A proline, its rigid ring set in a helix, is the landmark of this site on a substrate binding domain-containing protein from Hyphomicrobiales. The binder is a nanobody, numbered sequentially rather than by an antibody scheme. All structures and binding effects here are inferred by computation, not observed.

Target: MEDARTGSGLVEGRLRLHAPACIGAKHLHPIVAAFQAQHPRLTVDLVLDSRVVDLVDEDYDLALRYGRPARQDLVMRRLGWVRRILVAAPTYLARAGAIETPAQLAEGNFVVTNAAIDARCVLVLQRGDETVSVPVRPALRTNNAEILLATLREGRLMGPVQHLLVAEDLAAGRLVRVLPDYALRSTDAYLVYPSVRHMRPAVRAFTDFAVPRIRAVEGIGPTA

Starting nanobody: EVQLVESGGGLVQTGGSLRLSCTASGSILIFETMGWYRQVPGTQYELVAGIGNVGIIYYEDSVKGRFTISRDNAKNTLYLQMNSLKPEDTGMYYCAGYIASRSKVSWGQGTQVTVSS

That proline is the target's Pro90, which the binder meets with framework Tyr37 and CDR3 Val105. CDR3 also runs along target residues 98–100 and 176–179, while CDR1 and CDR2 face 171–174.

## Position 54

If valine 54 is changed to arginine, the binder is predicted to bind about equally well. This CDR2 valine has no steady contact, and arginine only grazes target Ala171 and Glu218. Framework Gln44 gains a hydrogen bond to target Glu154, but valine stays.

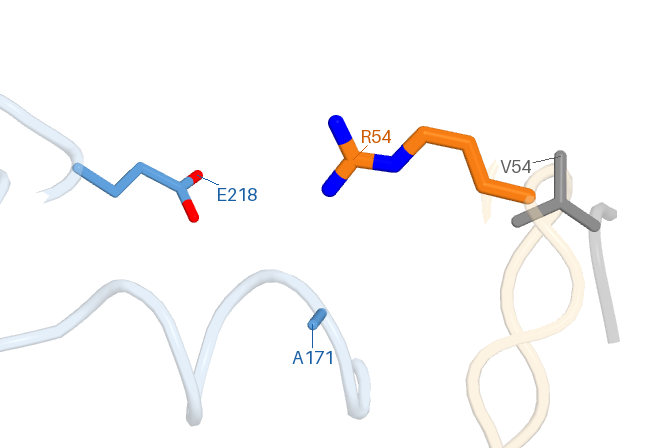
Valine 54 to arginine beside target Ala171 and Glu218, with the old side chain gray, the new one orange and the target blue. These views use one predicted model apiece and draw its polar contacts as dashes; some don't hold up in repeat predictions, and the text doesn't count them.

## Positions 29, 52 and 56

The mutant combining leucine 29 to serine, glycine 52 to serine and isoleucine 56 to serine is expected to bind better, and all three carry forward. Position 29, in CDR1, has no steady contact either way. In CDR2, Ser52 now brushes target Ala171, while Ser56 largely gives up isoleucine's packing there. The binder's Gln44 bonds to target Glu154. These contacts neither explain the gain nor single out a change.

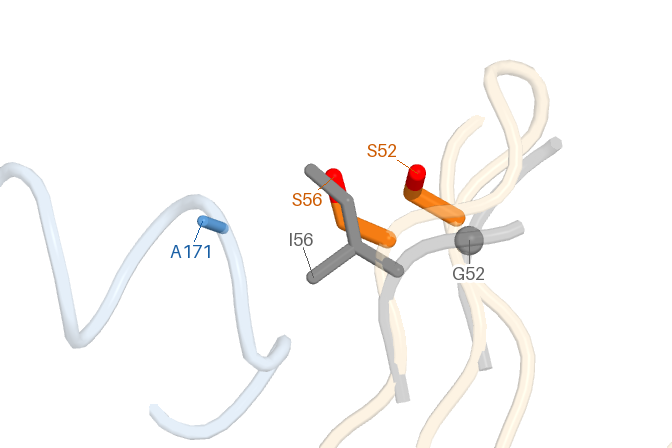
Isoleucine 56 to serine and glycine 52 to serine near target Ala171.

## Position 98

The predicted effect of tyrosine 98 to methionine is a large drop in binding. This CDR3 tyrosine rests on target Val176 and hydrogen-bonds to the backbone of Arg177. Methionine has neither ring nor hydroxyl, which may be why the mutant has no reliable placement.

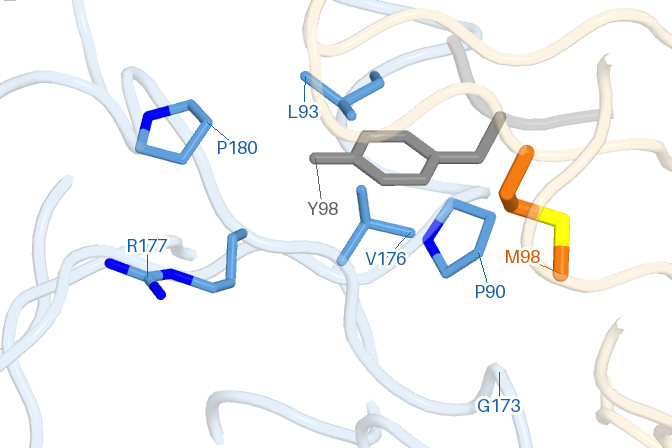
Tyrosine 98 to methionine near target Val176 and Arg177.

## Positions 50, 98 and 102

Next come glycine 50 to leucine, tyrosine 98 to isoleucine and arginine 102 to phenylalanine, together giving a looser predicted binder. The binder shifts: Leu50 in CDR2 reaches target Arg174, and Ile98 contacts Gly173 instead of Val176 and Arg177. Phe102 in CDR3 loses arginine's salt bridge to target Glu100, and positions 102 and 103 both lose backbone bonds to Ile99. New contacts from the binder's Thr33 and Ala100 apparently cannot compensate.

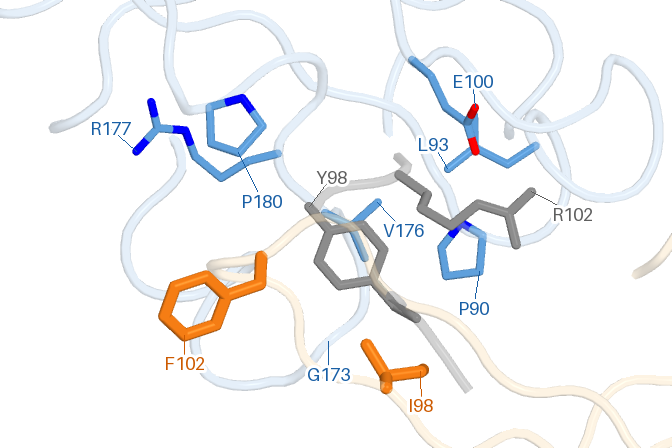
Tyrosine 98 to isoleucine and arginine 102 to phenylalanine, with target Glu100, Gly173, Val176 and Arg177.

## Positions 52, 58 and 103

With serine 52 to asparagine, tyrosine 58 to glutamine and serine 103 to threonine, predicted binding is about the same. Asn52 has no steady contact, and Gln58 in CDR2 keeps target Ala172 but loses Arg174. Thr103 in CDR3 retains serine's hydrogen bonds and adds contact with target Leu93. Gains and losses may cancel, and the set is not kept.

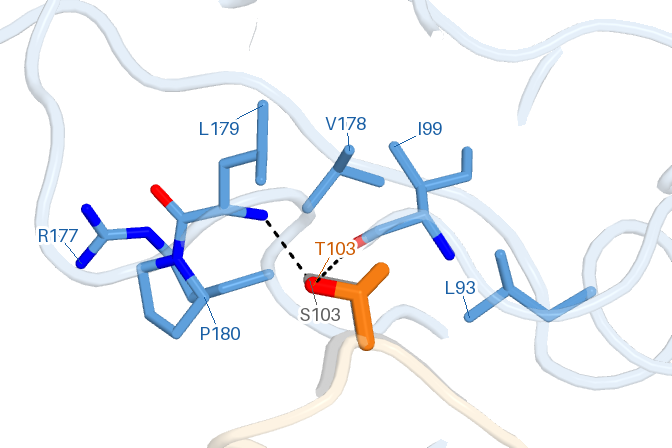
Serine 103 to threonine among target Leu93, Ile99, Val178 and Leu179.

## Position 105

The valine 105 to isoleucine mutant is expected to bind far less well. Valine sits against target Pro90 and Leu93; isoleucine keeps both and adds Ala94, while the binder's Gln44 loses its bond to Glu154. The contacts hardly explain so large a loss, though the extra carbon may crowd the helix.

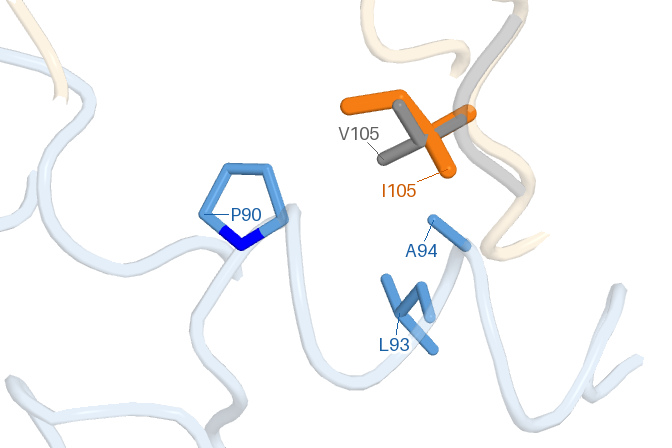
Valine 105 to isoleucine against target Pro90, Leu93 and Ala94.

## Position 100

For alanine 100 to phenylalanine, modelled binding falls sharply. This CDR3 alanine only skims target Pro180, and the mutant finds no dependable pose. A light contact need not mean there is room for an aromatic ring.

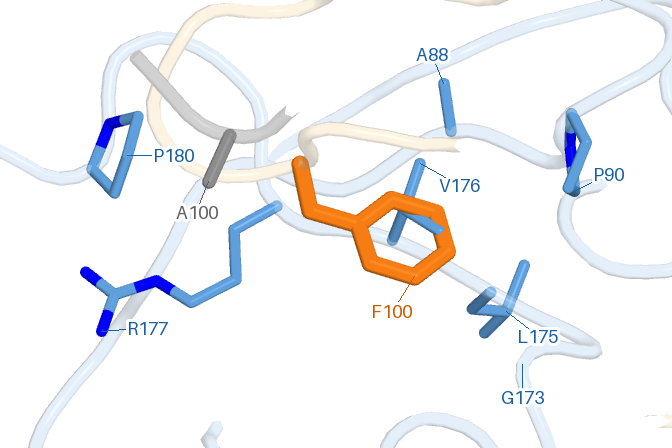
Alanine 100 to phenylalanine, overlaid on the earlier pose near target Val176, Arg177 and Pro180.

## Positions 50, 58 and 103

Glycine 50 to tyrosine, tyrosine 58 to histidine and serine 103 to alanine make a much looser predicted binder, with no trustworthy pose. The mutant adds bulk beside target Ala172, replaces the ring lying on Arg174, and removes a hydroxyl near the backbone of Ile99 and Leu179. Any of these could be responsible.

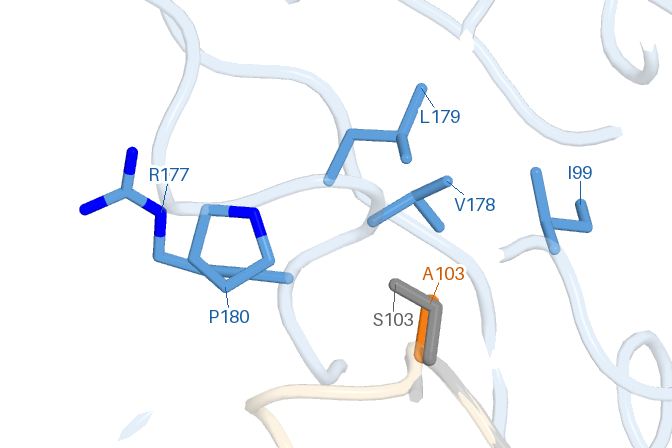
Serine 103 to alanine, overlaid on the earlier pose near target Ile99, Val178 and Leu179.

## Position 105 again

If valine 105 becomes proline, predicted binding is far worse, and the binder cannot be placed with confidence. Proline restricts the backbone and lacks valine's branched shape, probably spoiling the fit against target Pro90 and Leu93.

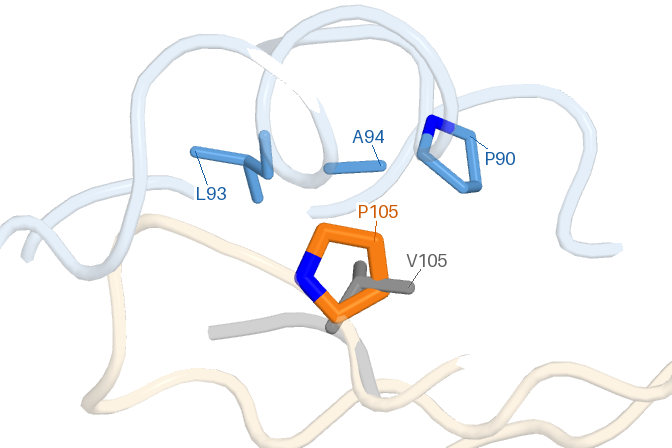
Valine 105 to proline, overlaid on the earlier pose beside target Pro90, Leu93 and Ala94.

## Position 103

On its own, serine 103 to threonine is expected to improve binding, and this becomes the best design so far. Threonine keeps the hydrogen bonds to the target backbone at Ile99 and Leu179 and the packing on Ile99 and Val178. It also reaches Leu93, plausibly through its added methyl, while the binder's Tyr58 gains a hydrogen bond to Arg174. The earlier accompanying changes at 52 and 58 probably masked this benefit.

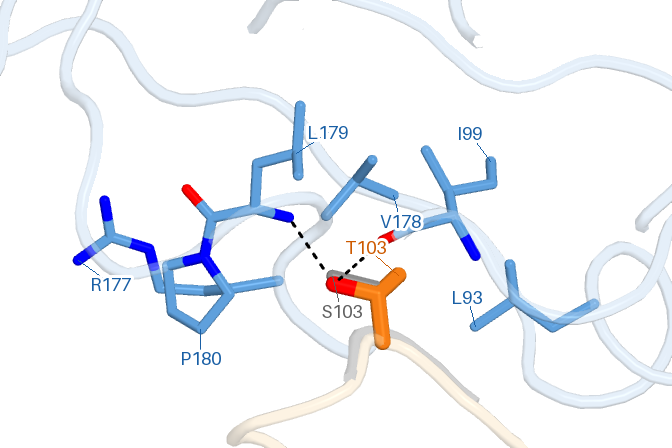
Serine 103 to threonine with target Leu93, Ile99, Val178 and Leu179.

## Position 100 again

The computed effect of alanine 100 to proline is roughly neutral, so alanine stays. Both residues lightly touch target Pro180. Taken with the phenylalanine mutant, this suggests a position that tolerates compact side chains.

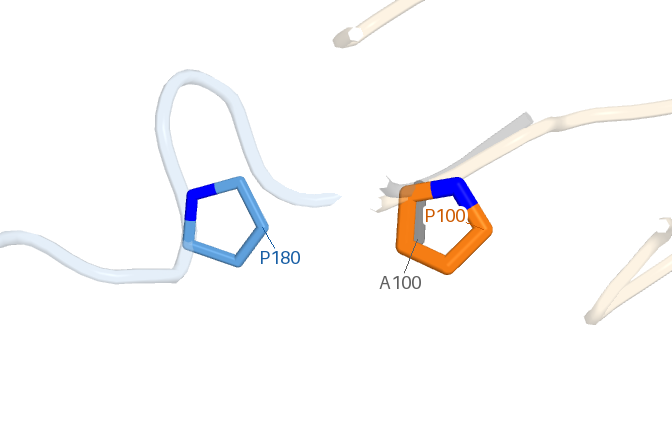
Alanine 100 to proline beside target Pro180.

## Positions 58, 103 and 104

Here tyrosine 58 to aspartate, threonine 103 to asparagine and lysine 104 to valine yield a far weaker predicted binder, without a reliable pose. The original residues contact target Arg174, the patch around Ile99, and Ala98, respectively. Aspartate might seem a natural partner for arginine, but it sacrifices the ring's surface. The three effects cannot be separated.

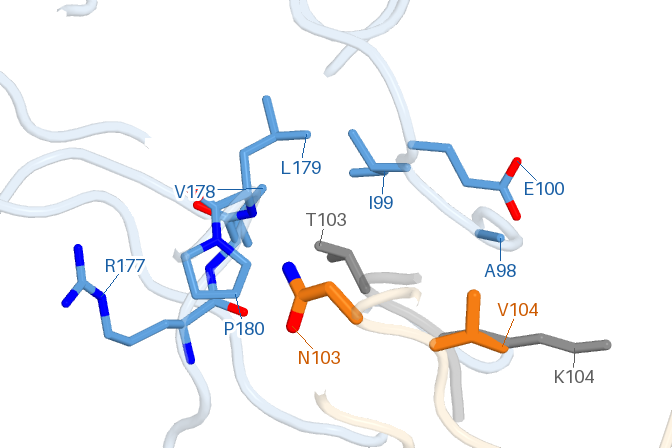
Threonine 103 to asparagine and lysine 104 to valine, overlaid on the earlier pose near target Ala98, Ile99 and Val178.

## Position 102

If arginine 102 is changed to glycine, the binder is predicted to bind worse. Glycine makes a backbone hydrogen bond with target Ile99 but loses the packing and salt bridge with Glu100. As the phenylalanine mutant also suggests, a positive charge seems useful here.

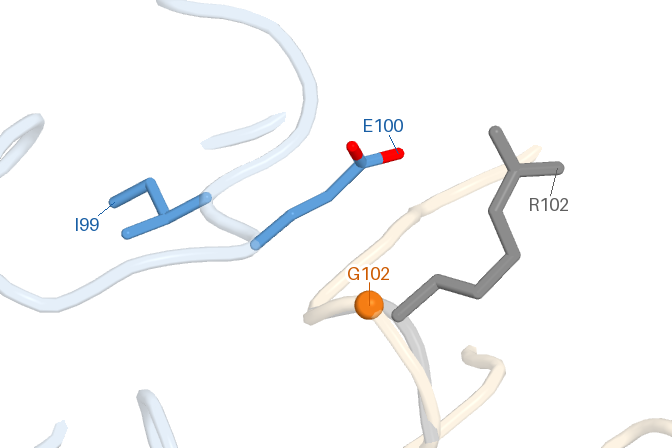
Arginine 102 to glycine beside target Ile99 and Glu100.

## Positions 33, 58 and 104

The mutant with threonine 33 to alanine, tyrosine 58 to tryptophan and lysine 104 to serine is expected to bind much less well. Ala33 in CDR1 retains little of threonine's contact with target Gly173. Trp58 still covers Ala172 and Arg174 but loses the hydrogen bond to the latter, and Ser104 still meets Ala98. These modest losses do not fully explain the drop.

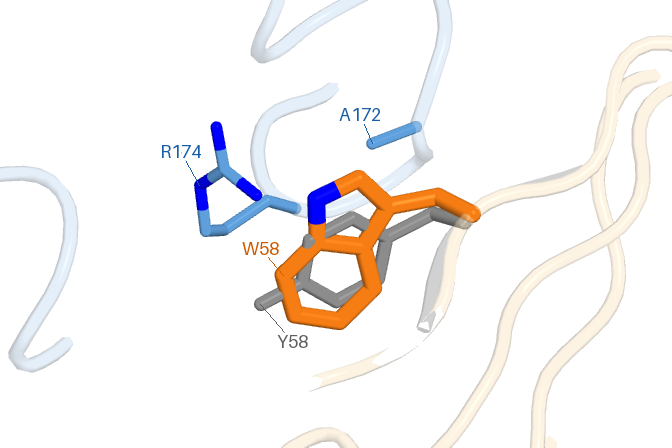
Tyrosine 58 to tryptophan beside target Ala172 and Arg174.

## Position 98 again

With tyrosine 98 to glutamate, predicted binding is greatly reduced and no convincing pose emerges. Tyrosine here packs against target Leu93 and Val176 while bonding to the Arg177 backbone. A carboxylate probably suits those hydrophobic neighbors poorly, and methionine's result suggests hydrophobicity alone is insufficient too.

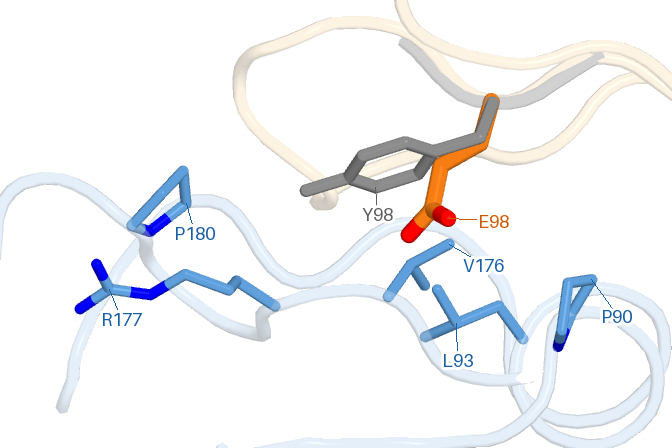
Tyrosine 98 to glutamate, overlaid on the earlier pose near target Leu93, Val176 and Arg177.

## Another change at 105

Valine 105 to leucine gives a much looser predicted binder, whose placement is uncertain. Leucine is longer and branches farther from the backbone. Together with isoleucine and proline, it suggests that the surface at target Pro90 and Leu93 selects for valine's particular size and shape.

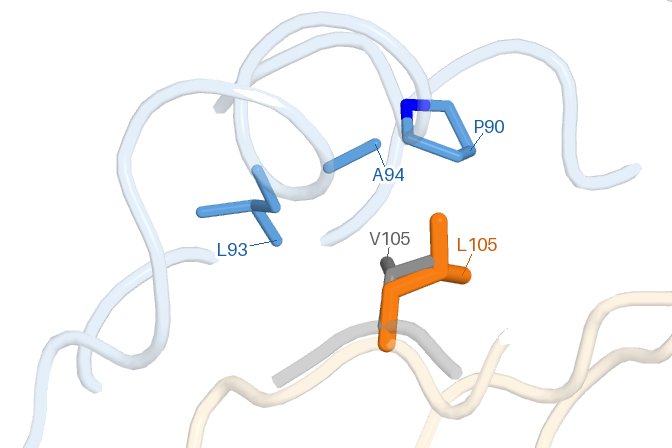
Valine 105 to leucine, overlaid on the earlier pose beside target Pro90, Leu93 and Ala94.

## Position 52

If serine 52 returns to glycine, predicted binding improves on the best design so far, and the change is kept. Glycine itself only brushes target Ala171 and Ala172, but its neighbors engage: the binder's Ile51 gains a backbone hydrogen bond with Ala172, Thr33 packs against Ala172, and Ser56 against Ala171. Although Tyr58 loses Ala172 and Gln44 loses Glu154, removing the side chain seems to let CDR2 settle closer.

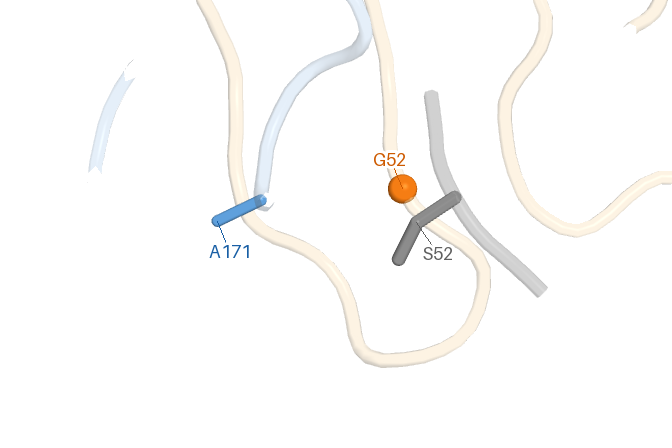
Serine 52 to glycine beside target Ala171.

## What this target wants

That mutant is the best overall, with a confidently modelled interface and far better predicted binding than the start. Its net changes are leucine 29 to serine, isoleucine 56 to serine and serine 103 to threonine.

Final nanobody: EVQLVESGGGLVQTGGSLRLSCTASGSISIFETMGWYRQVPGTQYELVAGIGNVGSIYYEDSVKGRFTISRDNAKNTLYLQMNSLKPEDTGMYYCAGYIASRTKVSWGQGTQVTVSS

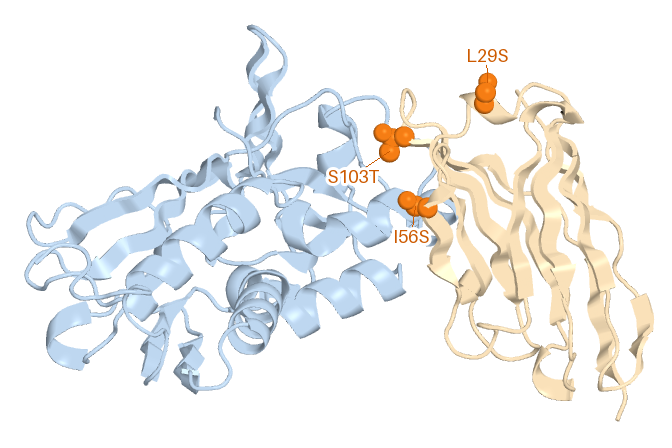
The whole final complex, with the target pale blue, the binder pale orange and side chains that differ from the start as orange spheres.

In the binder's CDR3, the predictions favor tyrosine at 98 for target Val176 and the Arg177 backbone, a compact residue at 100, and arginine at 102 for Glu100. They favor threonine at 103, combining hydrogen bonds with hydrophobic packing, and valine at 105 against target Pro90 and Leu93. Framework Tyr37 and Trp107 cover the same helix, though neither is varied.

In CDR2, they favor glycine at 52, allowing a close approach to target Ala172. Tyrosine at 58 looks worth keeping against Arg174, although it is only ever changed alongside other residues. The predictions argue against bulk at binder positions 100 and 105, replacing the tyrosine at 98, and removing the charge at 102.